# Substitutions in a minibinder against immunoglobulin superfamily member 10

The target is an Ig-like C2-type domain of human immunoglobulin superfamily member 10.

Target sequence: PRAEMRPVKHKWTMISRDNNTKLEHTVLVGGTVGLNCPGQGDPTPHVDWLLADGSKVRAPYVSEDGRILIDKSGKLELQMADSFDTGVYHCISSNYDDADILTYRIT

Starting binder sequence: HLEKLSAEERREIVRIMNEISSLINDGIRRTRKRMREGIIAEVERSGGDGDSPKVRRRVAAFLRFREAGQKIMKAFDKLRDAVLEFLRAQEQ

The predicted pose of the binder on its target:
Amino acid sequence: PRAEMRPVKHKWTMISRDNNTKLEHTVLVGGTVGLNCPGQGDPTPHVDWLLADGSKVRAPYVSEDGRILIDKSGKLELQMADSFDTGVYHCISSNYDDADILTYRIT
Amino acid sequence: HLEKLSAEERREIVRIMNEISSLINDGIRRTRKRMREGIIAEVERSGGDGDSPKVRRRVAAFLRFREAGQKIMKAFDKLRDAVLEFLRAQEQ
Repeated sequence: PRAEMRPVKHKWTMISRDNNTKLEHTVLVGGTVGLNCPGQGDPTPHVDWLLADGSKVRAPYVSEDGRILIDKSGKLELQMADSFDTGVYHCISSNYDDADILTYRIT
Repeated sequence: HLEKLSAEERREIVRIMNEISSLINDGIRRTRKRMREGIIAEVERSGGDGDSPKVRRRVAAFLRFREAGQKIMKAFDKLRDAVLEFLRAQEQ
């Protein structure tokens, strides 16, 4: 018999980032900021966000006041920012076998 | 003496290398998953404060572990590739 030809496949998830990924965002009152969270993996992961106010939400999501929108790709858009939106936002990509986290700060 | 390995010995080396890669990967992934759970739990213990000192320490540890895990997997892949190249050269 020949050498084993099939590679071992592993379940995984990852949020794409590189040295140029902007993790700190400054937004003026009334302004808009977008935070990408391109979660990839096998099985396809779900994306959750831990928001600055402490809530945890799952993509896709629209806040009650409509100011925070998260699309199915995981991108968070904050509209009409105010001083209470300042803080840390964690994006979490998960499946049953793996997880990844990408953390942003809005000031 | 690796230059004159039988086909059976070559297959066994490949199998062992793949098994080691799988074990390393599984350990890294399971650890990241537990670290994620610890971060979420710490945010809850902090009353939803995702920027508390304890949360920041846990996130920093997660990121250091993630980077180290990536480096280990890359290094092992290089080792495996070198072994496979050596074995291929013996086949003519």

All structures and outcomes here are computed predictions, unconfirmed by experiment.

## Round 1: phenylalanine 62 to tyrosine, leucine 63 to phenylalanine

In the binder's second helix, Phe62 rests against the target's Asp100 and Ile101, while Leu63 grazes its Arg17 and Ile101. Does substituting tyrosine and phenylalanine, respectively, reduce affinity?

Yes, predicted affinity decreases, and the starting design remains the current lead. The variant cannot be placed reliably on the target. The larger side chains may crowd the interface, but neither can be blamed individually.

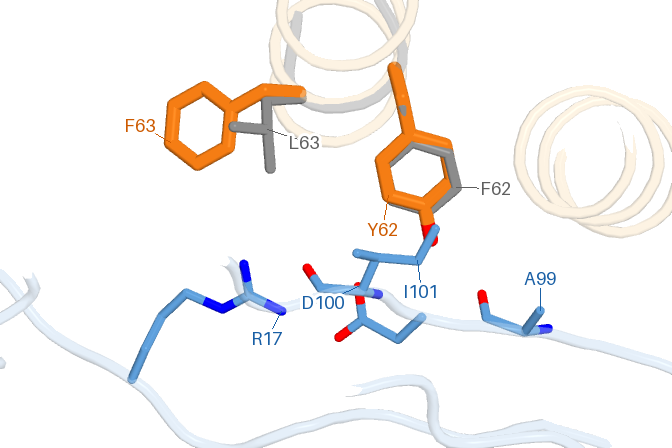
Phenylalanine 62 to tyrosine and leucine 63 to phenylalanine, overlaid on the earlier pose, with old side chains gray, new ones orange, and target Arg17, Ala99, Asp100 and Ile101 blue. The close-ups each come from a single predicted structure, whose polar contacts are dashed; the discussion ignores those that don't recur across predictions.

## Round 2: aspartate 51 to tyrosine

Asp51, in the binder's connecting loop, touches target Val88 and forms a salt bridge with target Arg105. Is the tyrosine variant worth pursuing?

No, it is predicted to bind worse, and its position on the target is uncertain. A neutral ring cannot replace the salt bridge, which probably contributes to the loss.

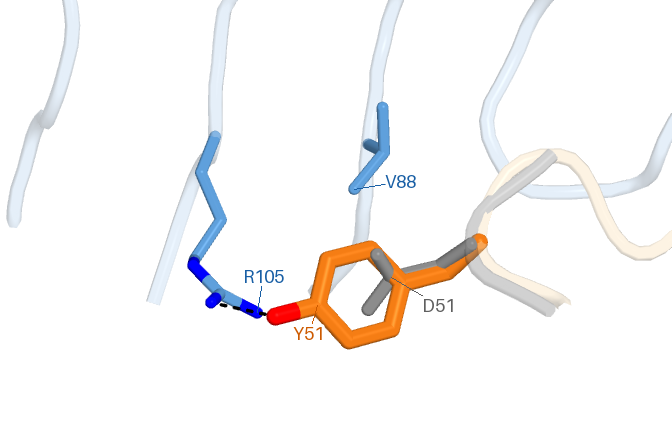
Aspartate 51 to tyrosine, with target Val88 and Arg105.

## Round 3: arginine 66 to glutamine

Arg66, on the binder's second helix, forms a salt bridge with target Asp100 and lies against the like-charged target Arg17. Imagine a binder differing only by glutamine here. How would its affinity compare?

Its computed affinity is lower, and no dependable pose emerges. Glutamine removes both the attraction and the repulsion, so the salt bridge seems to outweigh the cost of sitting near Arg17.

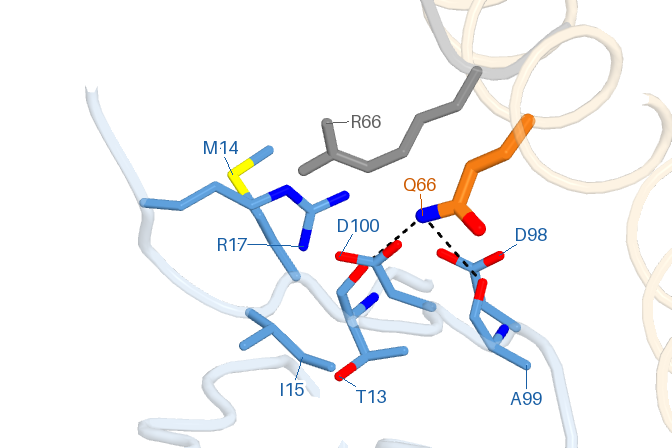
Arginine 66 to glutamine, with target residues including Ile15, Arg17 and Asp100.

## Round 4: arginine 11 to glutamate, arginine 29 to tyrosine

On the binder's first helix, Arg11 touches target Ala3. Arg29 contacts target Lys11, Trp12 and Asp98, hydrogen bonding to the Lys11 backbone. Could glutamate at 11 and tyrosine at 29 boost affinity?

No, predicted binding stays level, and neither is kept. Glu11 skims target Pro1, and Tyr29 meets target His10 and Asp98. The binder shifts, bringing its Val14 and Met17 against target Met5 while its Arg32, Lys33 and Arg36 lose hydrogen bonds. These changes may cancel out.

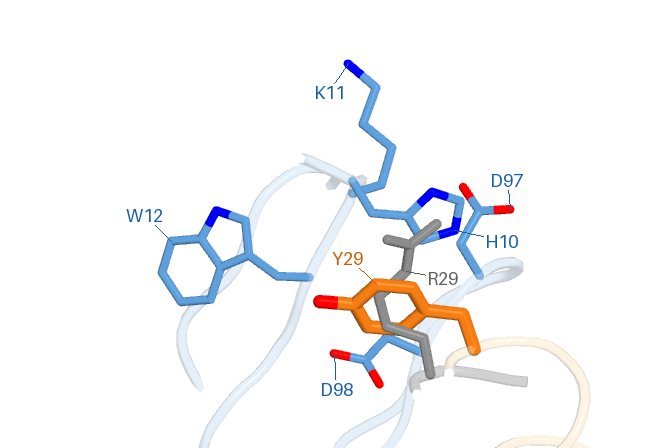
Arginine 29 to tyrosine, with target His10, Lys11, Trp12, Asp97 and Asp98.

## Round 5: arginine 29 to threonine, glutamate 91 to tryptophan

Binder Arg29 still reaches target Lys11, Trp12 and Asp98, whereas Glu91, at the end of the second helix, has no lasting contact. Would threonine at 29 and tryptophan at 91 strengthen the grip?

Yes, modelled binding strengthens, and this variant becomes the current lead. Thr29 touches target Asp97, and Trp91 lies against target Pro1 and Arg2. In the shifted pose, binder Val14 meets target Met5, and binder Arg32 trades a hydrogen bond with the target backbone at Ala99 for one at Asp97. Either substitution, or both, could be responsible.

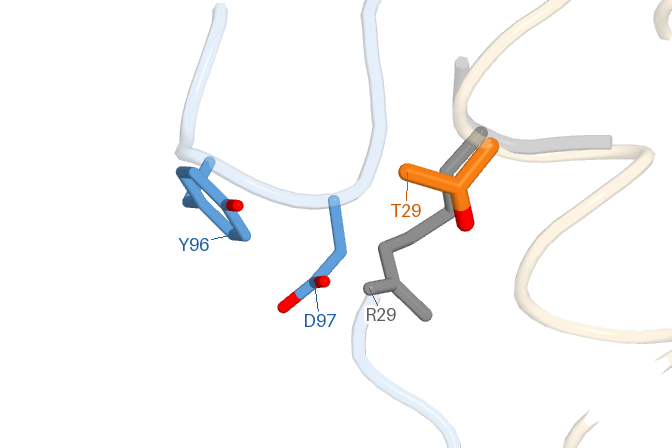
Arginine 29 to threonine, with the old binder overlaid on the new pose beside target Tyr96 and Asp97.

## Round 6: glycine 50 to methionine

The backbone of Gly50, in the binder's loop, hydrogen bonds to target His90. Does methionine here reduce affinity?

Yes, predicted affinity falls sharply, leaving no trustworthy pose. Glycine allows backbone shapes and close approaches that other residues resist, and the loop may need this freedom to reach His90.

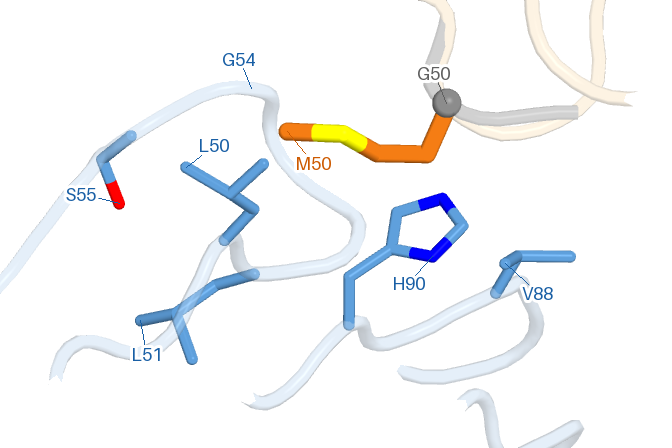
Glycine 50 to methionine, with target residues including Leu50, Gly54, Val88 and His90.

## Round 7: arginine 36 to valine

Arg36, on the binder's first helix, leans on target Ile92 and hydrogen bonds to target Ser94. Is the valine variant worth pursuing?

Yes, it is predicted to bind far better and becomes the current lead. Val36 nestles against target Ile92, Ala99 and Asp100. As the pose shifts, binder Asn25 meets target His10, Thr29 moves from target Asp97 to Asp98, and Arg32 bonds to the backbone of target Thr13 instead of Asp97. A compact hydrophobic side chain probably suits this largely nonpolar strand surface better than a long charged one.

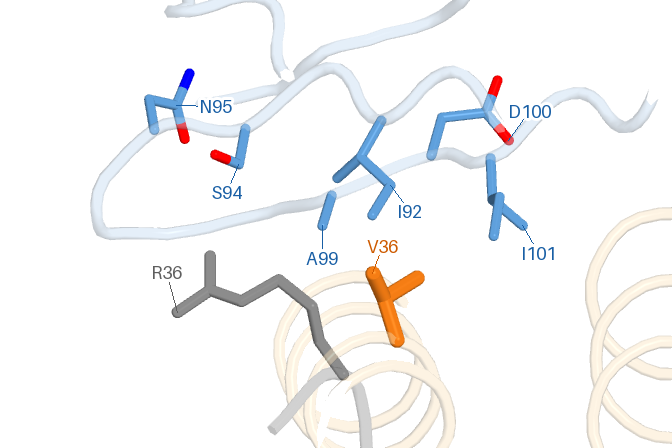
Arginine 36 to valine, with target residues including Ile92, Ser94, Ala99 and Asp100.

## Round 8: glutamate 3 to leucine, leucine 84 to phenylalanine

Glu3, near the binder's amino terminus, has no stable contact, while Leu84 on the second helix touches target Met5. Imagine leucine at 3 and phenylalanine at 84. How would affinity compare?

Computed affinity is roughly unchanged, so the current lead stands. Leu3 finds no partner, and Phe84 keeps the Met5 contact, suggesting that either hydrophobic side chain serves at 84.

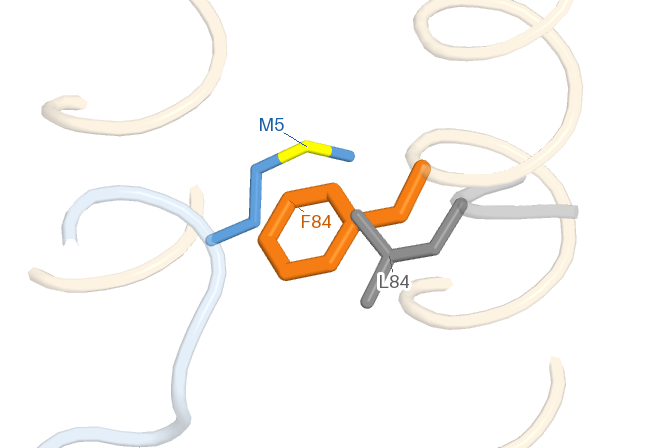
Leucine 84 to phenylalanine, with target Met5.

## Round 9: asparagine 25 to histidine, threonine 29 to valine

Along the binder's first helix, Asn25 touches target His10 and Thr29 touches target Asp98. Could histidine and valine, respectively, boost affinity?

No, binding is expected to stay level, and the pair is set aside. Both contacts persist, and His25 adds a hydrogen bond to the backbone of target Lys11 without evident benefit. Valine resembles threonine in shape, so the hydroxyl at 29 appears dispensable.

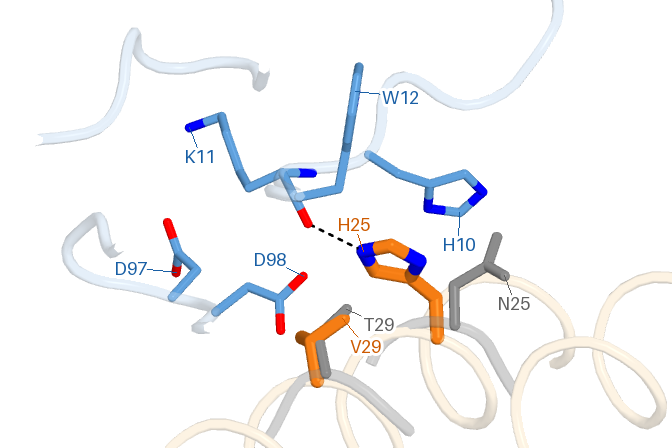
Asparagine 25 to histidine and threonine 29 to valine, with target residues including His10, Lys11 and Asp98.

## Round 10: isoleucine 39 to proline

Ile39, in the binder's first helix, sits against target Ile101. Would proline strengthen the grip?

No, it greatly weakens the predicted grip. Pro39 hardly reaches Ile101, and hydrogen bonds to the target backbone disappear, from binder Arg32 to Thr13 and Ala99 and from binder Arg66 to Ile15. Proline lacks the amide hydrogen that helices rely on, so it probably distorts this segment as well as removing packing.

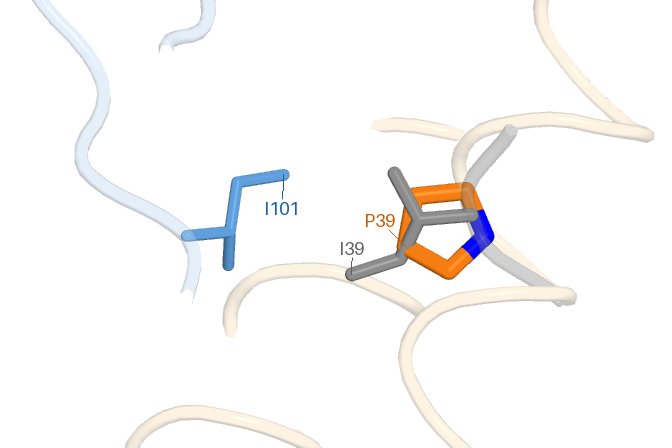
Isoleucine 39 to proline, with target Ile101.

## Round 11: asparagine 25 to aspartate, lysine 33 to leucine

Binder Asn25 contacts target His10. Farther along the helix, Lys33 touches target Asp98 and hydrogen bonds to the backbone of target Asn95. Does placing aspartate at 25 and leucine at 33 reduce affinity?

No, predicted affinity seems steady, and the current lead is retained. Asp25 stays on His10, while Leu33 lies against target Asp97 and Asp98. The lysine's hydrogen bond may matter little, or the new packing may compensate.

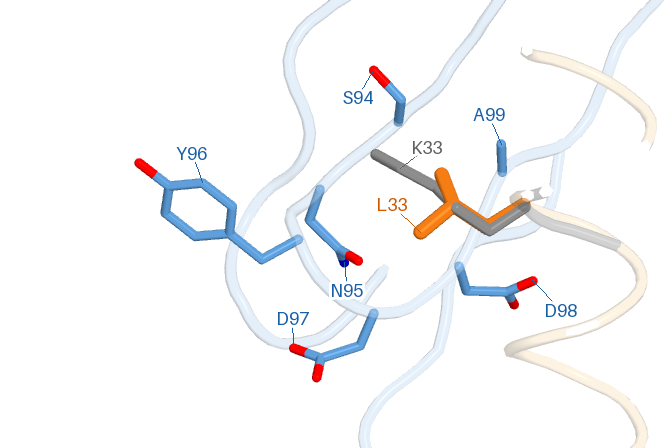
Lysine 33 to leucine, with target residues Ser94 through Ala99.

## Round 12: leucine 63 to tyrosine, glutamine 70 to isoleucine

On the binder's second helix, Leu63 only brushes target Arg17, as Gln70 does target Met14. Is a variant with tyrosine at 63 and isoleucine at 70 worth pursuing?

Not for binding, which is predicted to be about the same. Tyr63 contacts target Ile101 and hydrogen bonds to the backbone of target Thr103, while Ile70 makes no consistent contact. Binder Val43 leaves target Leu50, perhaps offsetting the gains.

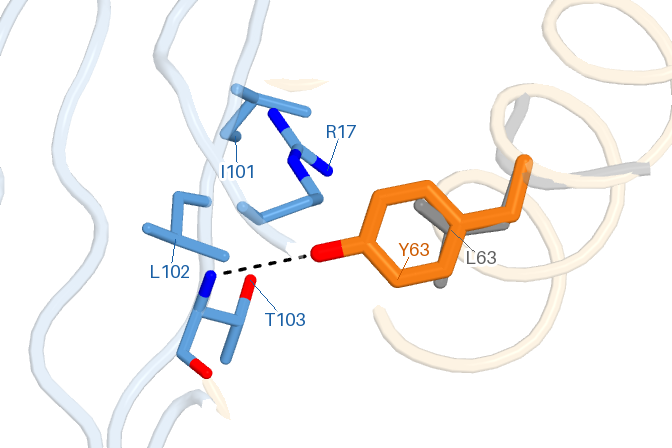
Leucine 63 to tyrosine, with target Arg17, Ile101, Leu102 and Thr103.

## Round 13: arginine 11 to glutamate, arginine 30 to aspartate

In the current lead's first helix, Arg11 has no regular target partner and Arg30 just reaches target Asp97. Imagine reversing both charges, with glutamate and aspartate respectively. How would affinity compare?

Modelled affinity is comparable, and neither substitution is carried forward. Glu11 remains free and Asp30 only grazes Asp97, so these positions are probably too peripheral for charge to matter much.

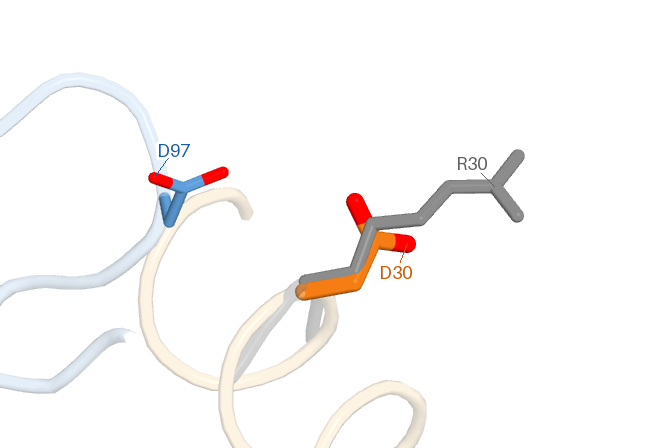
Arginine 30 to aspartate, with target Asp97.

## Round 14: aspartate 51 to glutamate, phenylalanine 62 to aspartate

Binder Asp51 touches target Val88 and pairs with target Arg105, while binder Phe62 covers target Asp100 and Ile101. Could glutamate at 51 and aspartate at 62 boost affinity?

No, predicted binding drops steeply. Glu51 preserves the loop's contacts, but Asp62 loses the ring's packing and puts a negative charge beside Asp100. Binder Arg66 also loses contacts with target Ile15, Arg17 and Asp100. Position 62 is the likelier cause, although neither substitution is tested alone.

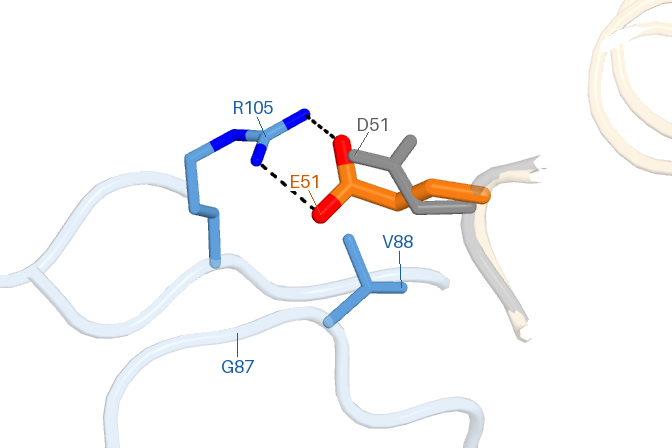
Aspartate 51 to glutamate, with target Gly87, Val88 and Arg105.

## Round 15: asparagine 25 to histidine, arginine 80 to phenylalanine

Binder Asn25 rests on target His10, and Arg80 on the second helix has no persistent contact. Would histidine at 25 and phenylalanine at 80 strengthen the grip?

No, computed binding stays roughly where it was, and neither is adopted. His25 keeps its partner, Phe80 meets target Arg6, and binder Asp77 forms a salt bridge with that arginine. Contacts with this target loop may be too exposed to add much.

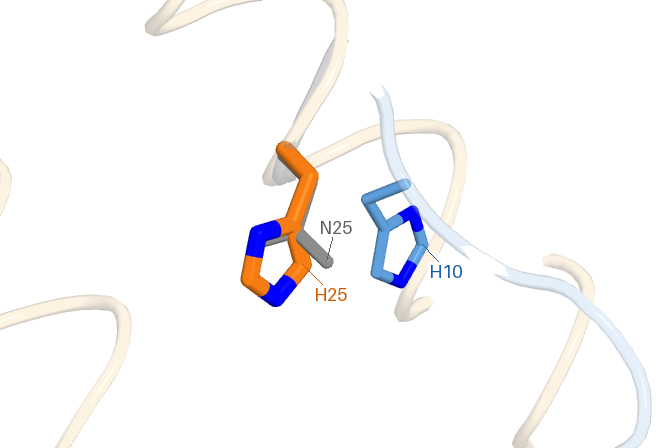
Asparagine 25 to histidine, with target His10.

## Round 16: asparagine 25 to histidine

The current lead still has Asn25 against target His10. Does histidine alone reduce affinity?

No, predicted affinity holds steady, and asparagine stays. His25 makes the same contact, so the position seems tolerant. This also suggests that histidine hides no large effect of its companion substitutions in rounds 9 and 15.

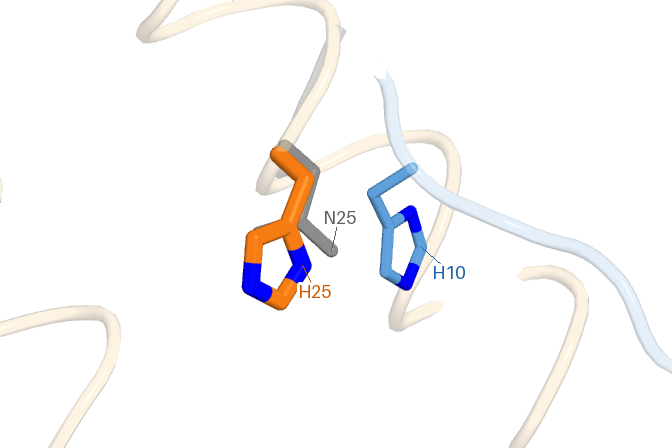
Asparagine 25 to histidine as a single substitution, with target His10.

## Round 17: arginine 32 to phenylalanine

Arg32, on the binder's first helix, hydrogen bonds to the target backbone at Thr13 and Ala99, forms a salt bridge with target Asp98 and touches target Asp100. Is the phenylalanine variant worth pursuing?

No, it is predicted to bind far worse. Phe32 makes only glancing contact with Asp98 and Ala99, and binder Arg66 loses its hold on target Ile15 and Arg17. The likely reason is that the ring supplies neither the charge nor the hydrogen bond donors that suit this acidic site.

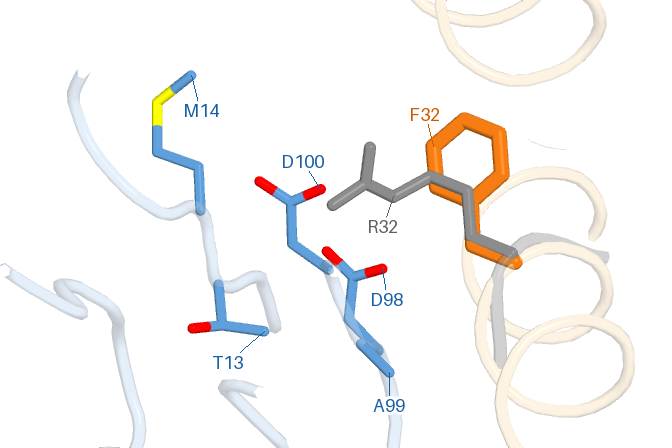
Arginine 32 to phenylalanine, with target Thr13, Met14, Asp98, Ala99 and Asp100.

## Round 18: leucine 63 to methionine

Binder Leu63 lies at the edge of contact with target Arg17. Imagine a version differing only by methionine here. How would its affinity compare?

Expected affinity is about equal, so leucine stays. Met63 reaches target Ile101, while binder Val43 loses target Leu50. The same exchange occurs in round 12 and may again balance out.

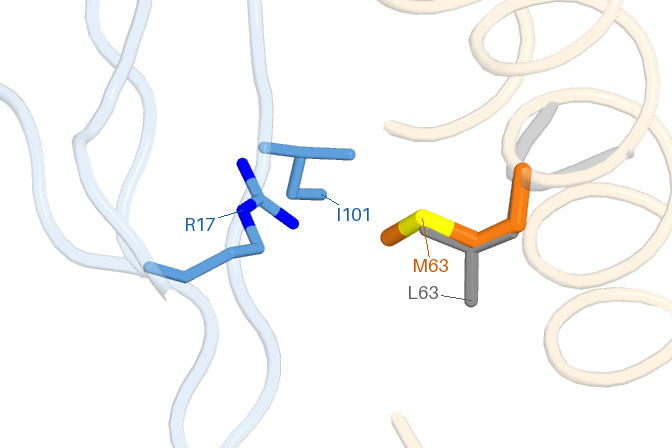
Leucine 63 to methionine, with target Arg17 and Ile101.

## The overall lead and what this target wants

The best design comes from round 7 and is predicted to bind far better than the start, with a confidently modelled interface. It carries arginine 29 to threonine, arginine 36 to valine and glutamate 91 to tryptophan.

Final sequence: HLEKLSAEERREIVRIMNEISSLINDGITRTRKRMVEGIIAEVERSGGDGDSPKVRRRVAAFLRFREAGQKIMKAFDKLRDAVLEFLRAQWQ

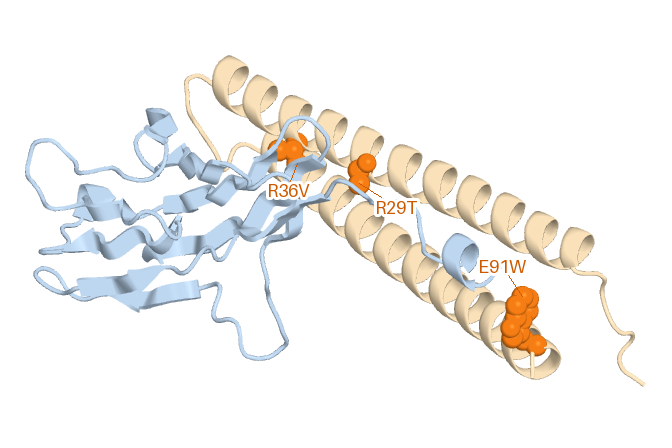
The whole final complex, with the target pale blue, the binder pale orange and side chains that differ from the start as orange spheres.

The predictions favor hydrophobic packing on the target strands around Ile92, Ala99 and Ile101, supplied by a compact valine at binder position 36 alongside Ile39, Ile40 and Phe62. Beside this patch, they favor arginines at binder positions 32 and 66, which pair with target Asp98 and Asp100 and bond to the target backbone. In the binder's loop, they favor glycine at 50, by target His90, and an acidic side chain at 51, facing target Arg105.

Binder positions 25 and 63 tolerate some variation, and extra contacts there bring no predicted gain. Thr29 and Trp91 are supported only as a pair, and Trp91 is not among the final interface contacts. The predictions argue against proline at 39, bulky residues at 50 or 51, a long charged side chain at 36, removing the arginine at 32 or 66 and, probably, a negative charge beside target Asp100.